# Fitting a minibinder to a clostridial PTS EIIA protein

A phenylalanine sits on a loop of our target, offering its aromatic ring at a site that also holds histidines, a methionine and several acidic residues. The target is a PTS EIIA type-1 domain-containing protein from Clostridia, and the sequence here may be one domain of it.

Target: MGFLDNIFRSKEKKEIDNPVGKSIICEPKTIYSPLKGTVVPLSQVSDPVFAEEVMGPGVGIEPEEGKLYAPVDGEIISVFPTGHAIGMKTEDGMEVLLHIGIDTVQMEGDGFQAFVKQGDHVKAGELLVEFDCAKIIEKGYKTTTMVLVPNAAILGTMSQPHIGAVEVLDPLFKFQ

Starting minibinder, 63 residues: MTPRERYIKKKTIASAGFYAEMSGNLSEEELNELKEEAMEELRELGEDIESPEDVEEFMLKNF

Predicted starting complex, target first:
């Protein structure tokens, strides 16, 4: 590594398992992990609106790192002004909602940096948002991030999601 | 109504409003009609809502 790479290393890799420099061929109607972390059943998320699937089925992910990547190829159809929520739509019509943390809208964007805007087309693994996990926790919020499919009802049967540790772009679940 | 039930109902209104706007499937007129319905519901929940613009502010602060 270079001597600053950071303060211990270089732009690049240590990113070593950096999924941004990597592309995958997405399978139809398949959601990949946007985070490195731990997947939990959506029903166990502490916010009842998410846990009761008001915004659709999906999973929660407890992030290990504050970098949210695109879980699918598609179009960014919404970026919440605070940067804590992103809406996407795939070419085959699957809607994906990414919501960082619980009640984190109350942070008014502090600790969030979006790198995309409405209308952008992205590939799975492109960086969407950086968020400051330590600040979120310091302010009293949970970092649990929801990966939801609001229009799941028209997509078929949802597979049983992977639960437990994930790396970015590991498969989470799909519809058939 | 319990405090938990009130929380869920407010968050549901904010979430549904965000999804309606995100999806792009509704006209401006249809979105305004939804905001007018939301005004009545939010007032019943104790929110100080006087206009459709206040509904939009509520949604932006509660999703």

All structures and binding effects here are model predictions, not experimental findings. Each step mutates the parent sequence, the best design so far, and only mutations from an improved design are carried forward.

## 1. Y7H and F18L

What happens when Y7H and F18L shrink two aromatic side chains in the binder's first helix? Predicted affinity is about the same, and the parent sequence stays. Binder Y7 hydrogen-bonds to target D47 and D103 and rests on P48, whereas H7 finds no lasting partner. Binder L18 still meets target F80, as F18 does. The tyrosine's hydrogen bonds seem dispensable here.

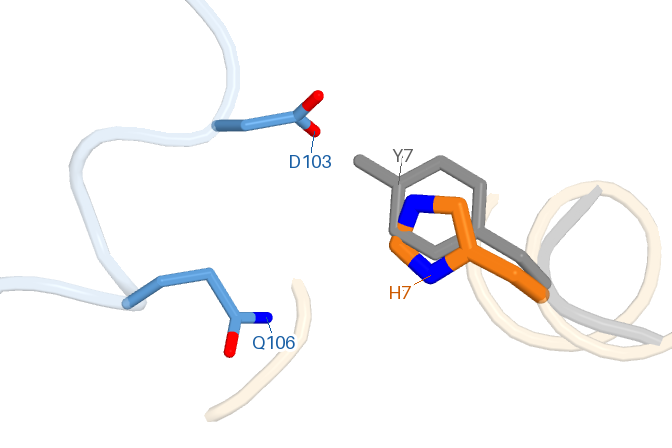
Y7H near target D103 and Q106, with the old binder laid onto the new pose, the old side chain gray, the new one orange and target residues blue. Throughout, dashed lines are the polar contacts of just the one model drawn; the text counts only contacts that most of the models share.

## 2. Y7N and F63N

Can asparagine serve in helix 1 and at the binder's tail, through Y7N and F63N? This is a poorer predicted binder, with no reliable placement on the target. In the parent sequence, F63 nestles among target M55, F80, A85, L97 and H99. A small polar amide probably suits that greasy patch badly, though the loss of Y7 may contribute.

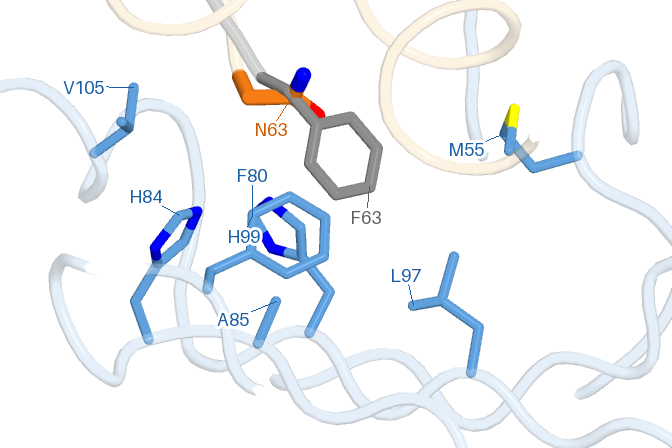
F63N with target M55, F80, H84, A85, L97 and H99.

## 3. T12L and K61Y

How about T12L in helix 1 with K61Y in helix 3? The modelled interaction gets weaker, and the pose becomes uncertain. In the parent sequence, T12 lies against target V54 and the backbone of K61 hydrogen-bonds to target Q106. Added bulk may disturb either spot, but we cannot tell which.

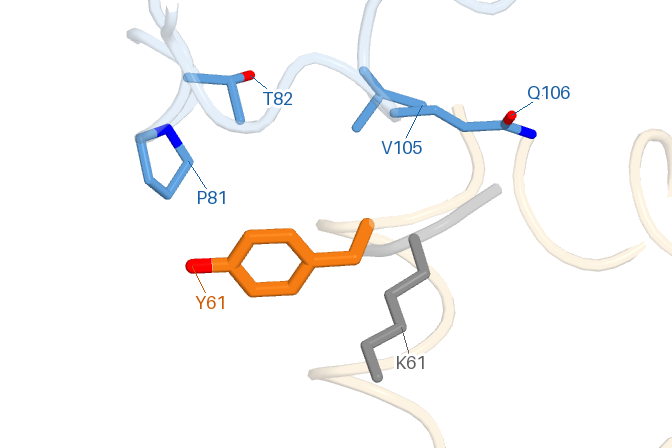
K61Y with target P81, T82, V105 and Q106.

## 4. K61T

What does K61T do alone? Predicted affinity hardly moves, so the mutation is not kept. The backbone hydrogen bond to target Q106 gives way to a glancing contact with V105, while binder F18 reaches target S78. Lysine itself appears unnecessary at binder position 61.

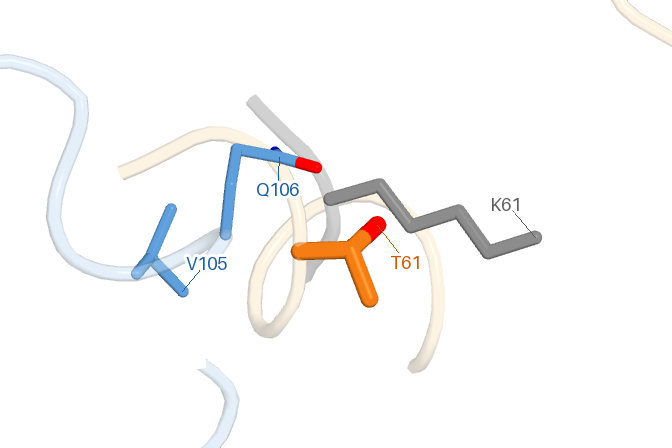
K61T with target V105 and Q106.

## 5. S15W

How does a much larger side chain, S15W, fare in helix 1? Predicted affinity is higher, and W15 joins the parent sequence. The serine meets only target M55, while the indole reaches L97 as well. Binder Y7 and F18 add contacts with target V49 and S78 respectively, although binder K11 loses its salt bridge to target D47. Covering more hydrophobic surface plausibly outweighs that loss.

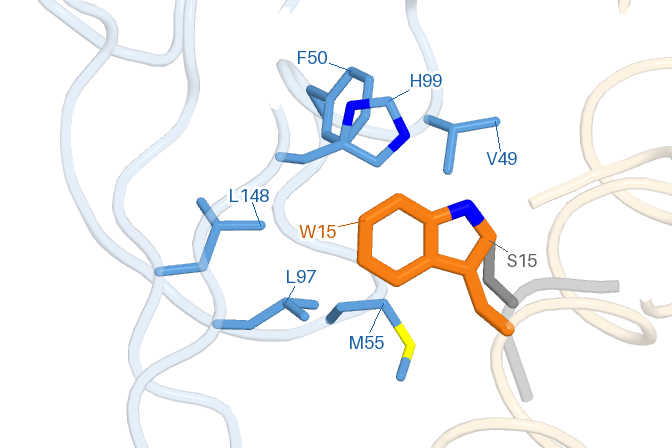
S15W with target V49, F50, M55, L97, H99 and L148.

## 6. K11Q

What follows when K11Q removes a charge from helix 1? The modelled interaction weakens, and no dependable pose emerges. Binder K11 lays its chain on target V49 and forms a salt bridge with D103. Glutamine has similar reach but is neutral, which suggests that positive charge matters beside this acidic loop.

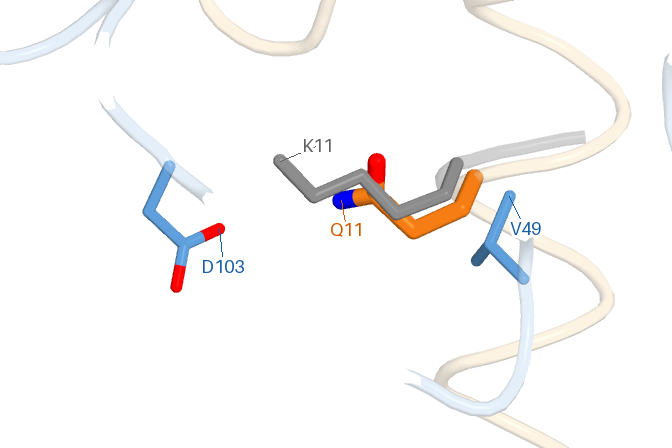
K11Q with target V49 and D103.

## 7. Y19V and M22S

What if Y19V and M22S shorten two side chains late in helix 1? Predicted affinity is lower. Binder Y19 hydrogen-bonds to target E95 and leans on P150, whereas valine only grazes E95. Binder S22 keeps the methionine's contact with target I77 but loses S78. Lost reach is a likely cause, at either position or both.

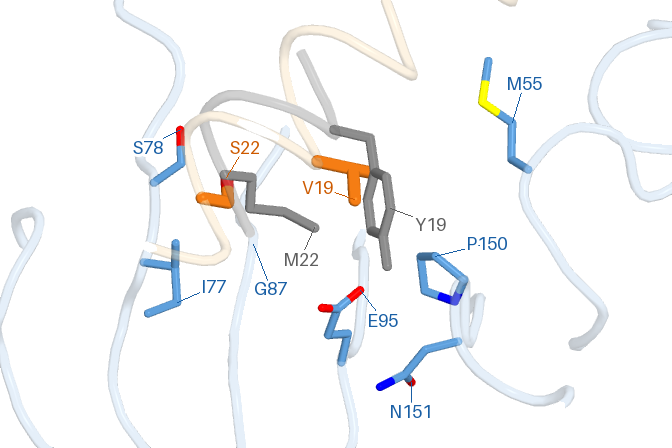
Y19V and M22S with target I77, S78, E95 and P150.

## 8. W15Y and Y19L

Where do W15Y and Y19L, a helical turn apart, leave us? They give a poorer predicted binder. Binder Y15 still touches target M55 and hydrogen-bonds to its backbone, but misses L97. Binder L19 keeps target P150 and loses E95. The new hydrogen bond apparently cannot make up for the combined losses.

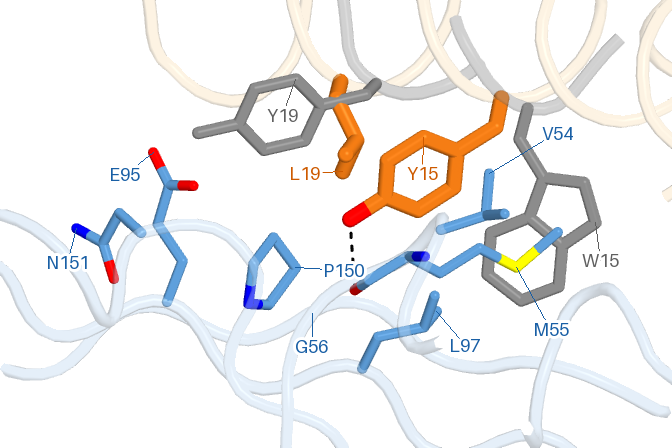
W15Y and Y19L with target M55, E95, L97 and P150.

## 9. G17P, P52V and F63I

What comes of G17P in helix 1, P52V in helix 3 and F63I at the tail? The modelled interaction gets stronger, and all three are carried forward. Binder positions 17 and 52 have no persistent target contact before or after. Binder I63 keeps target M55, F80 and the backbone hydrogen bonds to H84 and H99, but gives up packing against A85, L97 and H99. These contacts do not explain the gain, and no single mutation can take credit.

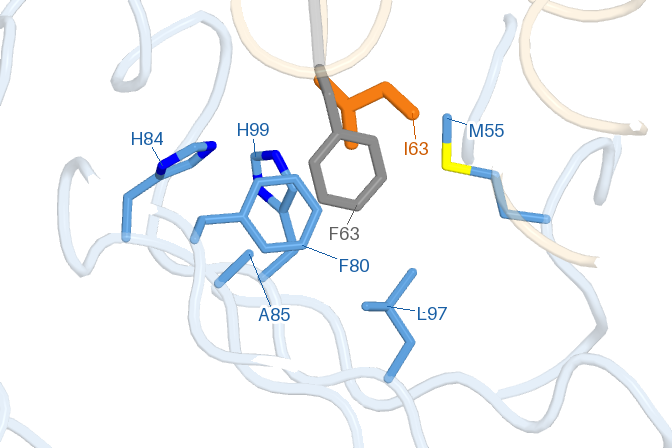
F63I with target M55, F80, H84, A85, L97 and H99.

## 10. K61R and I63M

How does the binder's C-terminal end take K61R and I63M? Predicted affinity drops. Where binder K61 only brushes target V105, R61 makes a backbone hydrogen bond to Q106. Binder M63 holds target F80 and the histidines but loses M55. The pose shifts, and binder Y19 loses its hydrogen bond to target E95. Flexible methionine may seat the tail less well, though its effect is not isolated.

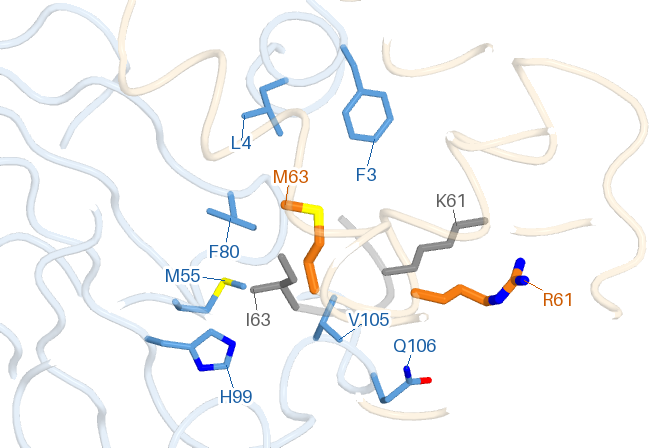
I63M and K61R with target M55, F80, H99, V105 and Q106.

## 11. N25K

What about N25K, which adds a charge to the loop after helix 1? The result is a poorer predicted binder. A faint contact with target E95 becomes a faint one with I154. Binder W15 trades target V54 and P150 for F80, and binder Y19 loses its hydrogen bond to target E95. The cost may be indirect, and the contacts leave its cause unclear.

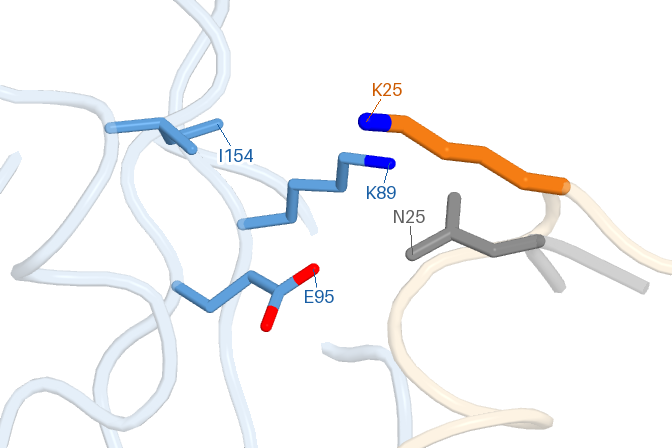
N25K with target K89, E95 and I154.

## 12. K11F, L60I and K61L

What happens with a more hydrophobic set, K11F in helix 1 plus L60I and K61L in helix 3? The modelled interaction gets weaker. Binder F11 extends from target V49 to V54 and M55, while binder I60 loses target P81 and binder L61 only skims the surface. The backbone hydrogen bond from binder I63 to target H84 also disappears. As in step 6, losing K11 may be costly, but the other mutations could share the blame.

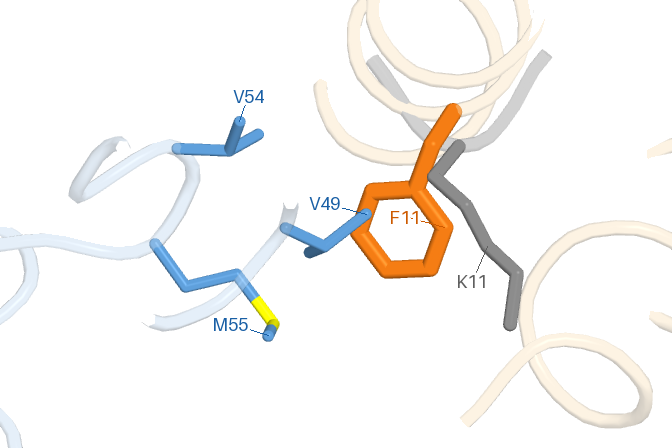
K11F with target V49, V54 and M55.

## 13. F18S

How does helix 1 respond to F18S? Predicted affinity is lower. Binder F18 lies against target F80, whereas serine holds on to nothing. Since leucine keeps that contact and is tolerated in step 1, the position seems to need hydrophobic bulk more than an aromatic ring.

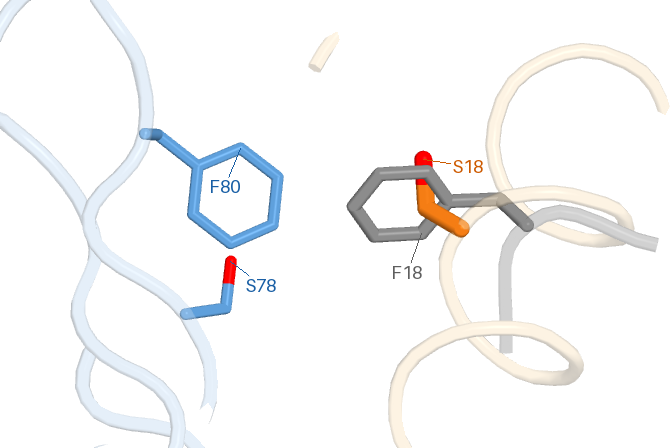
F18S with target S78 and F80.

## 14. R4K, I8V and Y19R

What do R4K, I8V and Y19R add up to along helix 1? The modelled interaction is essentially unchanged, and none is kept. Binder K4 preserves the salt bridge to target E52, and binder V8 still meets target P48. Binder R19 exchanges the hydrogen bond to target E95 for bonds to the backbones of V54 and P150. Set beside steps 7 and 8, this suggests that position 19 suits a long hydrogen-bonding side chain.

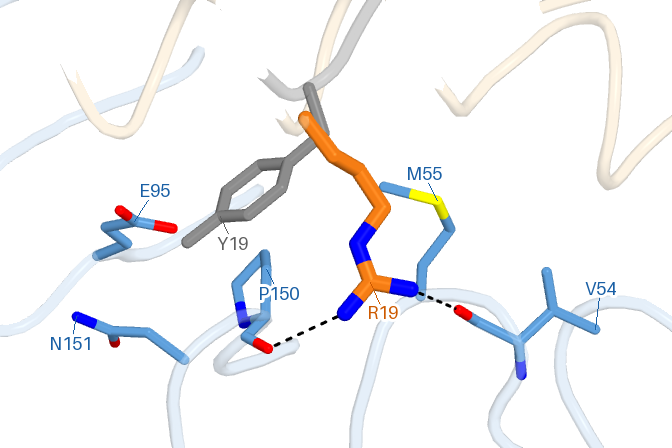
Y19R with target V54, M55, E95 and P150.

## 15. L60A and K61R

What if helix 3 carries L60A with K61R? This is a better predicted binder, and it becomes the parent sequence. Binder A60 gives up target P81 and just brushes V105, while binder R61 extends the lysine's light contact with target V105 to Q106 and E108. Binder W15 moves from target V54 and P150 to F80 and H99, but it does so in steps 10 and 14 without benefit. The smaller alanine may ease the fit, or arginine may favor acidic E108; the contacts do not settle it.

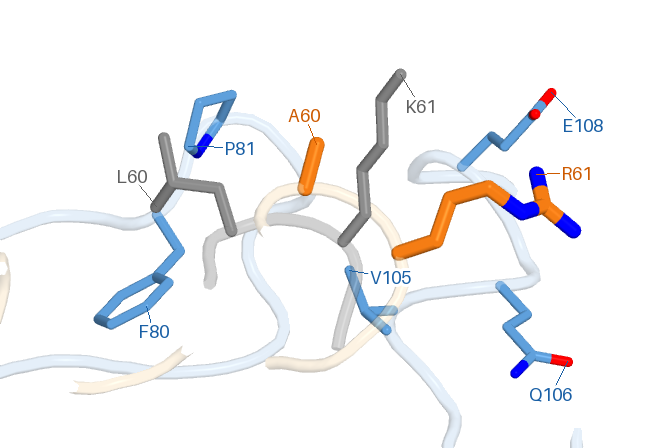
L60A and K61R with target F80, P81, V105, Q106 and E108.

## 16. R4L and I63L

How does leucine do at both ends of the binder, as R4L and I63L? Predicted affinity is far lower, and the parent sequence stands. Binder L4 keeps target P48 but cannot form the salt bridge with E52. Binder L63 keeps target F80 and adds V105, yet loses its backbone hydrogen bond to H99. Either polar loss, or both together, could explain the large fall.

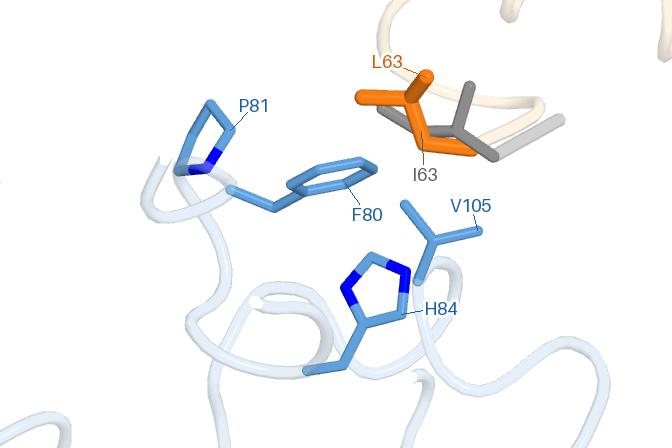
I63L with target F80, P81, H84 and V105.

## What the target wants

The best design comes from step 15 and carries S15W, G17P, P52V, L60A, K61R and F63I. It is a far better predicted binder than the starting design, with a confidently modelled interface.

Final sequence: MTPRERYIKKKTIAWAPFYAEMSGNLSEEELNELKEEAMEELRELGEDIESVEDVEEFMARNI

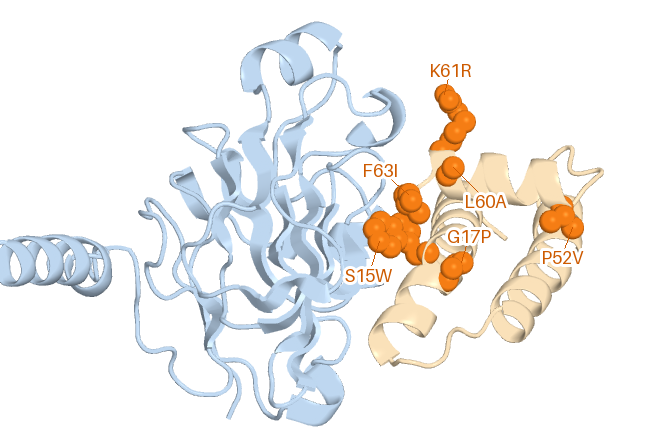
The whole final complex, with the target pale blue, the binder pale orange and side chains that differ from the start as orange spheres.

The predictions favor a hydrophobic center on binder helix 1. Tryptophan at 15 covers target M55, F80, L97 and H99, a bulky nonpolar residue at 18 meets target F80, and methionine at 22 lies against target I77. At binder position 19, a long hydrogen-bonding side chain such as tyrosine or arginine appears suitable.

Toward the edge, they favor positive charges at binder positions 4 and 11, facing target E52 and D103. At the tail, binder I63 rests on target F80 while its backbone bonds to H84 and H99, and binder A60 and R61 are favored as a pair.

The predictions argue against small polar residues at binder positions 15 and 18, neutralizing K11, and lysine at 25. Less directly, from combined mutations, they also argue against shortening positions 19 and 22, removing the charge at 4, and disturbing the tail's hydrogen bonds to the target histidines.